Engineer: An arginine on the mannitol operon repressor of Pseudomonas syringae meets two loops of our nanobody while sitting close to another arginine in the nanobody's framework.

The target sequence is: MISGQDNDKLRRLINEFHDESDRGCAVITICVLEEKLLELLEARVPKCSASELRNLAPLGRLSLSVDNAYLVGVLSERNRTEFKQLIKIRNMFAHKPLEGLSFLHHDIIHLCSKLILCDMVDELILEDARHRYVCSVVMLYLSLHHELEELERITELPDRGFVFED

The starting nanobody is: QVKLQQSGGGLVQPGGSLRLSCAASESSSSFFLAGWYRQAPGNQRELVATILLDAYANYADSVKGRFTISRDNAKNTVYLQMNNLEPGDTAVYYCNLVRPVSSDGVESYWGQGTQVTVSS

Co-folded model of the target and the binder:
Amino acid sequence: MISGQDNDKLRRLINEFHDESDRGCAVITICVLEEKLLELLEARVPKCSASELRNLAPLGRLSLSVDNAYLVGVLSERNRTEFKQLIKIRNMFAHKPLEGLSFLHHDIIHLCSKLILCDMVDELILEDARHRYVCSVVMLYLSLHHELEELERITELPDRGFVFED
Amino acid sequence: QVKLQQSGGGLVQPGGSLRLSCAASESSSSFFLAGWYRQAPGNQRELVATILLDAYANYADSVKGRFTISRDNAKNTVYLQMNNLEPGDTAVYYCNLVRPVSSDGVESYWGQGTQVTVSS
Repeated sequence: MISGQDNDKLRRLINEFHDESDRGCAVITICVLEEKLLELLEARVPKCSASELRNLAPLGRLSLSVDNAYLVGVLSERNRTEFKQLIKIRNMFAHKPLEGLSFLHHDIIHLCSKLILCDMVDELILEDARHRYVCSVVMLYLSLHHELEELERITELPDRGFVFED
Repeated sequence: QVKLQQSGGGLVQPGGSLRLSCAASESSSSFFLAGWYRQAPGNQRELVATILLDAYANYADSVKGRFTISRDNAKNTVYLQMNNLEPGDTAVYYCNLVRPVSSDGVESYWGQGTQVTVSS
């Protein structure tokens, strides 16, 4: 069960993003999700340095980090797919700065229509693309945080003695 | 164990105003989505307004410009301000609050309903 204190932190973070441009919202929300993903990977793998952790989560390679999180068992297939869809939307905003993109743009609306976590809320179907995007970010963040509380660290393989026979 | 207590309905003349309240009666975790629904006799329940976190409000076309949804996080209370009421707004109004409970699930909580009657 996700605690109210953790949701208050998320609420404050997302509300700080409310006044951002559509591009700012898309870029910064992915940064928040990436930070949570790194917490999951750090909690999952045997104790290691930050530089060793970056072998699983290389800078500039978030989609790869998402795949690695799936492979080490801290990300479900559904959440992997959603995370990648959110990254795709962020990439549109980040890589096409002169095209005047917004959540009212047809291509962005189409990409947001493929998000599925926002549809898990009852009959409150959010037809606004920015609502769908933010709702899916919130759902994914909370899902990742719940997984962080439930996961078990991979046990480091112990050194074994050698046995020699005469 | 979250319980929702609604208040603020009643009888009003066309053109009048009412403010509905929906309070969580126990300490609650974060509700990230809240909404108001209404159901008139013989009709299907319909969405009136939603608010995501504290920022992203959305409204049915029939109430846009007349109704305002808001939240008071300190009181865990959601409001629906209804202005310029019309006979067509007559219905039982229900609040709905949603929170996540697992990686795969949400919990949806409903208030008991509040009658709003608009008649001359």

What surrounds that arginine?

Analyst: It is target Arg11, numbering each chain sequentially. The site also offers hydrophobic Ile14, Val121, Leu124, Val134, Val138 and Met139, with polar residues such as His18, Arg78 and His131. All structures and binding outcomes here are computed, and none is a measurement.

Engineer: What happens with binder leucine 33 to lysine, plus alanine 55 to valine?

Analyst: The variant scores level with the start, so neither is kept. In CDR1, Lys33 still meets target Val121 and trades Leu124 for a salt bridge to Asp122. In CDR2, position 55 shifts from target His18 to Ile14. These exchanges may cancel out.

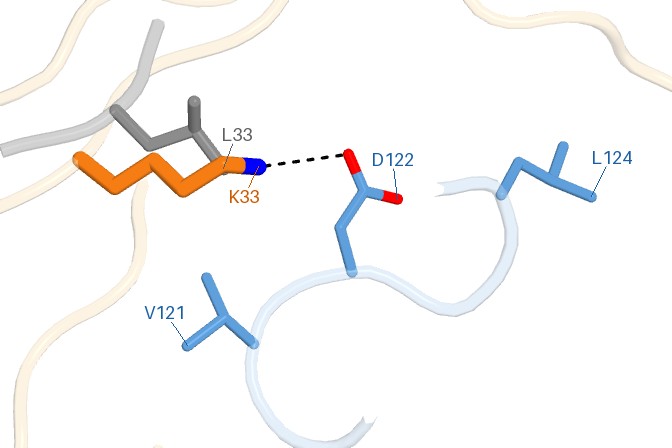
Leucine 33 (gray) to lysine (orange), with target Val121, Asp122 and Leu124 in blue. In every panel, a dashed line is a polar contact in that particular model; some don't hold up in repeat predictions, and the text doesn't count them.

Engineer: And tyrosine 56 to tryptophan, in CDR2?

Analyst: That is a better predicted binder and becomes the current lead. Tryptophan keeps tyrosine's contacts with target His18, His131 and Val134, adds Ile14, Phe17 and Arg130, and hydrogen-bonds to the Ile14 backbone. The larger ring probably fills this space more fully.

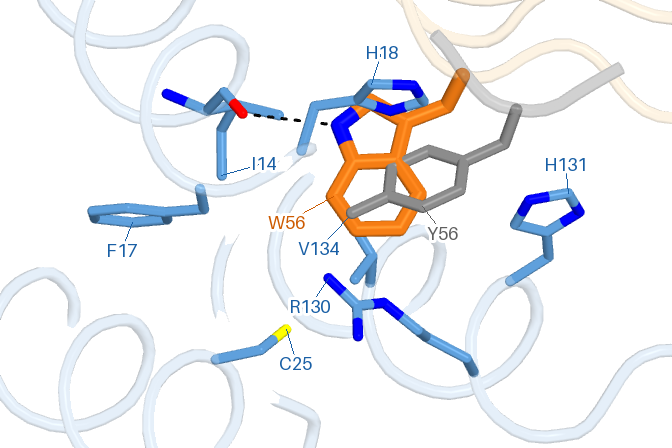
Tyrosine 56 to tryptophan, with target Ile14, Phe17, His18, His131 and Val134.

Engineer: What about valine 106 to glutamate, in CDR3?

Analyst: It is predicted to bind far worse than the current lead. Valine only grazes target Met120, Val121 and Met139, yet the variant cannot be placed reliably. A charge beside those greasy side chains may be costly.

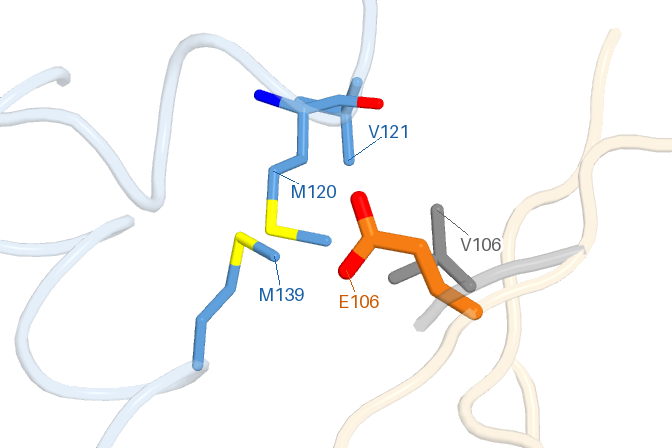
Valine 106 to glutamate, overlaid on the earlier pose beside target Met120, Val121 and Met139.

Engineer: Alanine 57 to glutamine, in CDR2?

Analyst: Predicted binding is about unchanged, and alanine stays. A faint contact with target His131 becomes a hydrogen bond, but through the binder's backbone, so the longer side chain may offer little.

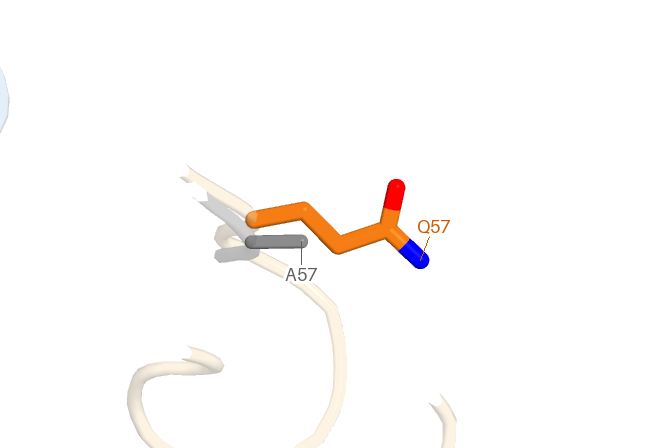
Alanine 57 to glutamine, with no target residue near enough to draw.

Engineer: How does phenylalanine 31 to asparagine fare?

Analyst: It scores below the current lead. This CDR1 position loses its backbone hydrogen bond to target Arg11, and binder Asp54 loses its bond to target Asn15. The ring may help hold the loop in shape.

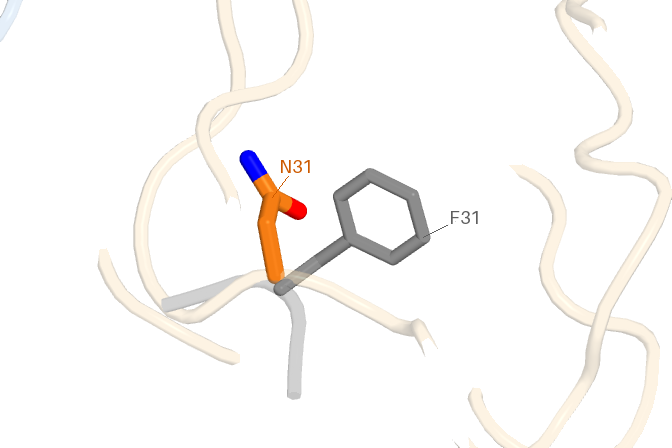
Phenylalanine 31 to asparagine, with no target residue within drawing range.

Engineer: Glycine 105 to glutamate, in CDR3?

Analyst: It ties with the current lead and is left behind. Either residue merely brushes target Met120, so the charge can presumably stay in water.

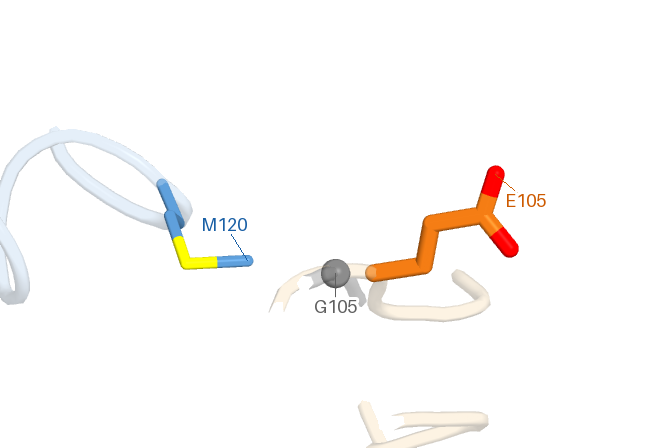
Glycine 105 to glutamate, beside target Met120.

Engineer: Take leucine 52 to isoleucine together with serine 103 to alanine.

Analyst: This variant is predicted to bind better, and both substitutions join the current lead. In CDR2, Ile52 keeps target Val134 and Cys135 and adds His131, which also gains a hydrogen bond from binder Thr50. In CDR3, Ala103 gives up serine's hydrogen bond to target Glu147 but retains the backbone bonds to Arg78 and Ser143. Isoleucine's branching may fit more snugly, though neither substitution can be credited alone.

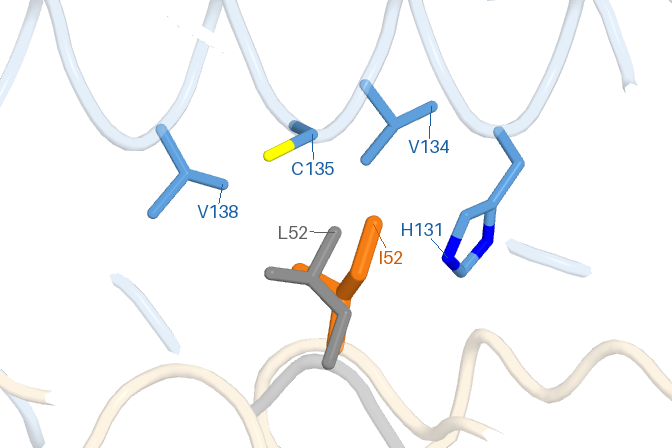
Leucine 52 to isoleucine, with target His131, Val134, Cys135 and Val138.

Engineer: What of phenylalanine 32 to arginine, with glycine 105 to phenylalanine?

Analyst: That is a far poorer predicted binder. Phe32 in CDR1 lies against target Val138, Met139 and Leu142, and arginine keeps only Leu142. The loop also loses backbone bonds to target Asn7 and Arg11, while Phe105 just skims Met120. Charge on a hydrophobic patch is the likelier cause, but the pairing leaves that open.

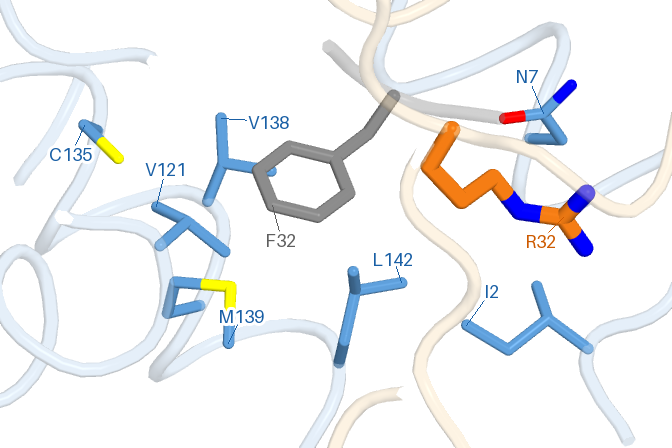
Phenylalanine 32 to arginine, with target residues including Val138, Met139 and Leu142.

Engineer: Suppose we change tryptophan 56 to tyrosine again.

Analyst: The reversal scores below the current lead. Tyrosine hydrogen-bonds to target Arg130 but misses Cys25, and CDR1 backbone bonds to target Asn7 and Arg11 drop away. Both directions favor tryptophan, suggesting that ring size outweighs the hydroxyl.

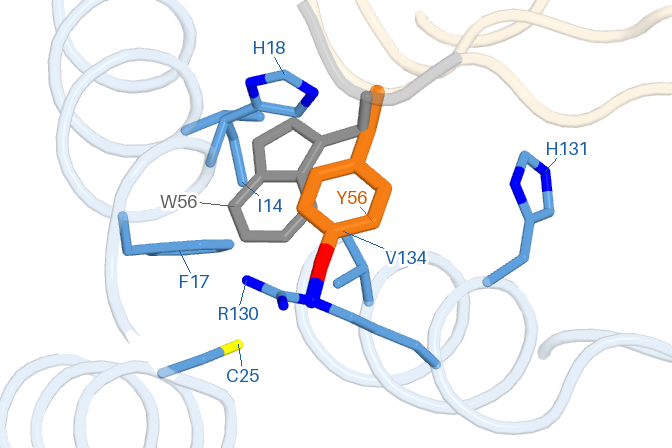
Tryptophan 56 to tyrosine, with target Phe17, His18, Cys25, Arg130 and Val134.

Engineer: Valine 106 to aspartate?

Analyst: It scores far below the current lead. Valine rests against target Val121, whereas the variant yields no trustworthy arrangement. With both acids behaving alike, negative charge looks more to blame than length.

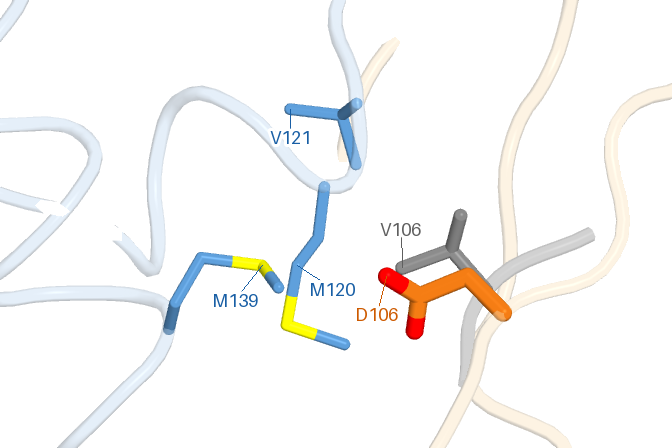
Valine 106 to aspartate, overlaid on the earlier pose beside target Met120, Val121 and Met139.

Engineer: And leucine 33 to methionine?

Analyst: It is predicted to bind about as well, so leucine remains. Methionine keeps target Val121 and reaches Leu124, apparently doing much the same hydrophobic job.

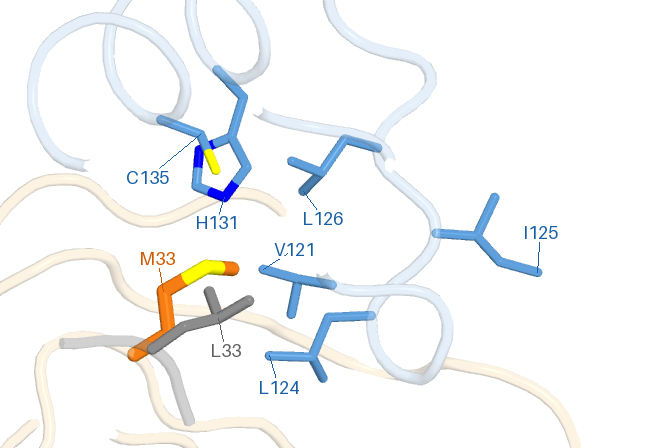
Leucine 33 to methionine, with target residues including Val121 and Leu124.

Engineer: How about isoleucine 52 to valine?

Analyst: Valine makes a poorer predicted binder. It keeps target His131 and picks up Val138, but lets go of Val134 and Cys135. One carbon shorter, it probably underfills the space against that helix.

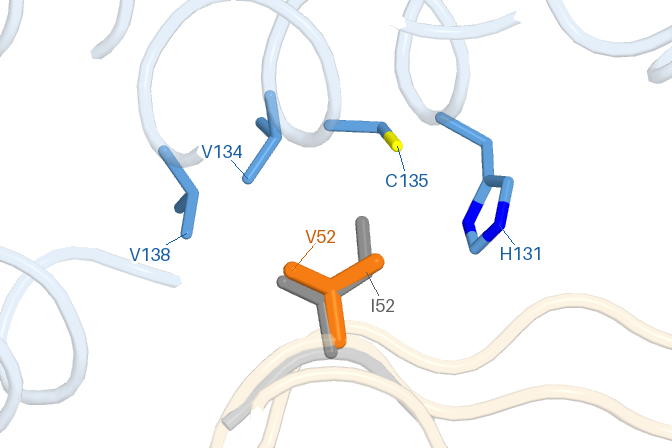
Isoleucine 52 to valine, with target His131, Val134, Cys135 and Val138.

Engineer: Proline 100 to methionine, in CDR3?

Analyst: This scores above the current lead and replaces it. Proline touches target Ile2 and Leu142. Methionine leaves Ile2 and lies along Met139, Leu142 and Ser143, where a long, flexible, nonpolar side chain plausibly follows the helix surface better. Removing proline may also relax the loop.

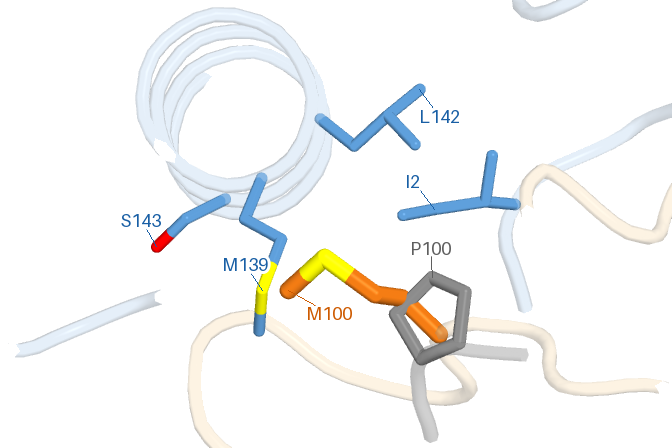
Proline 100 to methionine, with target Ile2, Met139, Leu142 and Ser143.

Engineer: What comes of serine 28 to leucine, plus alanine 55 to arginine?

Analyst: Predicted binding hardly moves, and neither is adopted. Position 28 in CDR1 loses a marginal contact with target Arg11. Arg55 adds hydrogen bonds to alanine's target partners, Asn15 and His18, and a salt bridge to Asp19, while binder Phe31 loses its bond to Arg11. The new polar bonds may only repay those losses and the cost of shedding water.

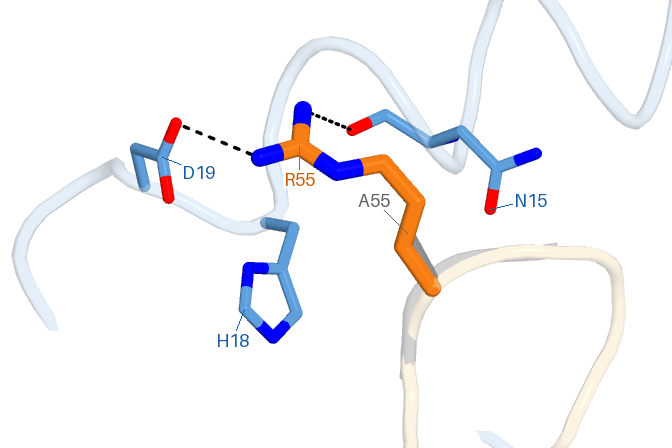
Alanine 55 to arginine, with target Asn15, His18 and Asp19.

Engineer: Methionine 100 to tyrosine?

Analyst: The two score alike, so methionine stays. Tyrosine keeps target Leu142 and Ser143 and swaps Met139 for Ile2, while binder Ala103 loses its backbone bonds to target Arg78 and Ser143. The ring seems to fit, at some cost further along the loop.

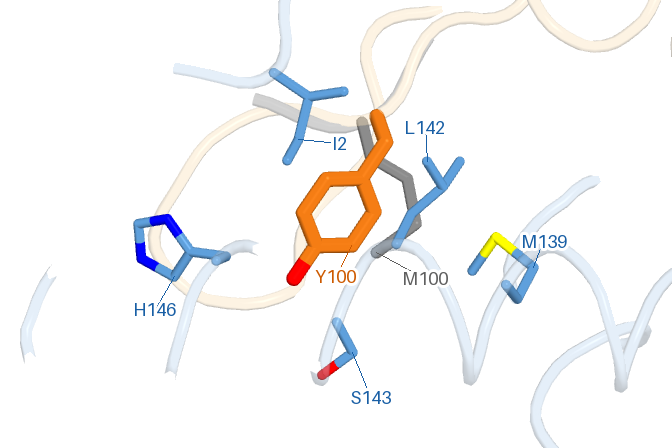
Methionine 100 to tyrosine, with target Ile2, Met139, Leu142, Ser143 and His146.

Engineer: Consider asparagine 96 to glutamate with valine 101 to isoleucine, both in CDR3.

Analyst: The pair is predicted to bind far worse. In the current lead, Asn96 meets target Leu124 and Val101 meets target Met1, but the variant has no dependable placement. Glutamate may be unwelcome near Leu124 and the target's acidic Glu123, though isoleucine could contribute too.

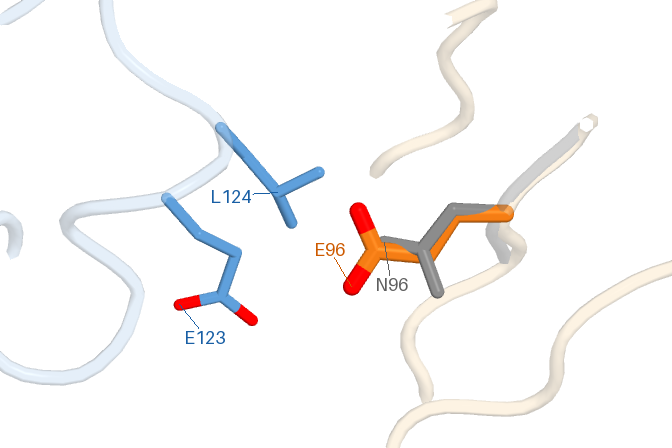
Asparagine 96 to glutamate, overlaid on the earlier pose beside target Glu123 and Leu124.

Engineer: And valine 98 to aspartate, in the same loop?

Analyst: It is a poorer predicted binder than the current lead. Valine sits against target Leu124, whereas the variant docks differently, with aspartate salt-bridged to target Arg11. That bridge apparently cannot replace the original hydrophobic fit.

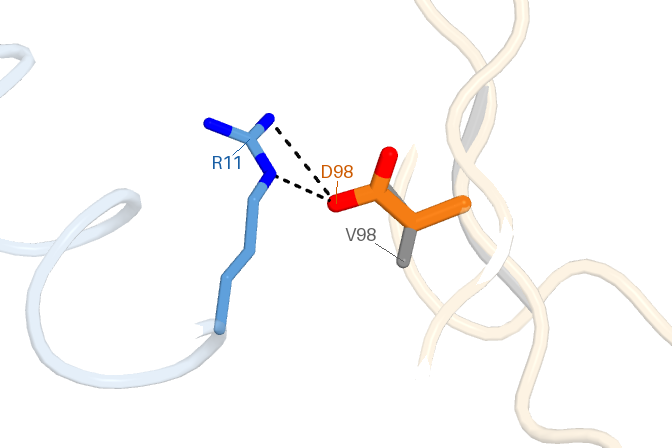
Valine 98 to aspartate, with the old binder overlaid on the new pose beside target Arg11.

Engineer: Which design comes out best overall?

Analyst: The one carrying leucine 52 to isoleucine, tyrosine 56 to tryptophan, proline 100 to methionine and serine 103 to alanine. It is predicted to bind far better than the start, with a confidently modelled interface.

Its sequence is: QVKLQQSGGGLVQPGGSLRLSCAASESSSSFFLAGWYRQAPGNQRELVATIILDAWANYADSVKGRFTISRDNAKNTVYLQMNNLEPGDTAVYYCNLVRMVSADGVESYWGQGTQVTVSS

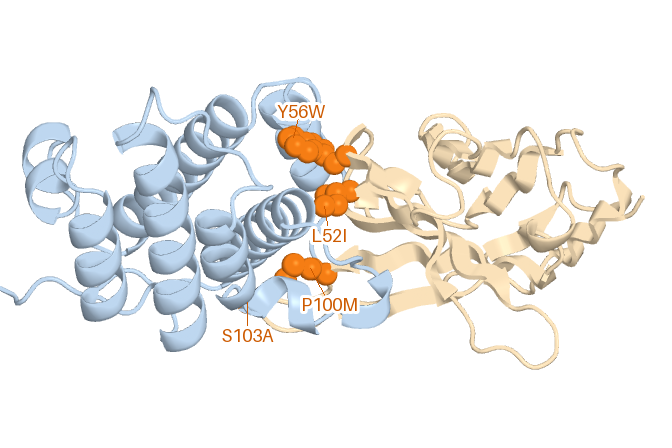
The final complex, with the target pale blue, the binder pale orange and the substituted side chains as orange spheres.

Engineer: So what does this target want from a binder?

Analyst: The predictions favor well-fitted hydrophobic side chains along its helices. That means tryptophan at binder position 56, against target Phe17, His18 and Val134, isoleucine over valine at 52, and methionine or tyrosine at 100, against target Leu142. They also favor keeping binder Phe31 and probably Phe32, with the CDR1 backbone bonded to target Arg11.

Binder positions 33, 55 and 57 tolerate the substitutions tried, but variants with extra salt bridges bring no predicted gain. Avoid acidic residues in place of binder Val98 and especially Val106. Glutamate at 96 and arginine at 32 also look unfavorable, although each appears only alongside another substitution.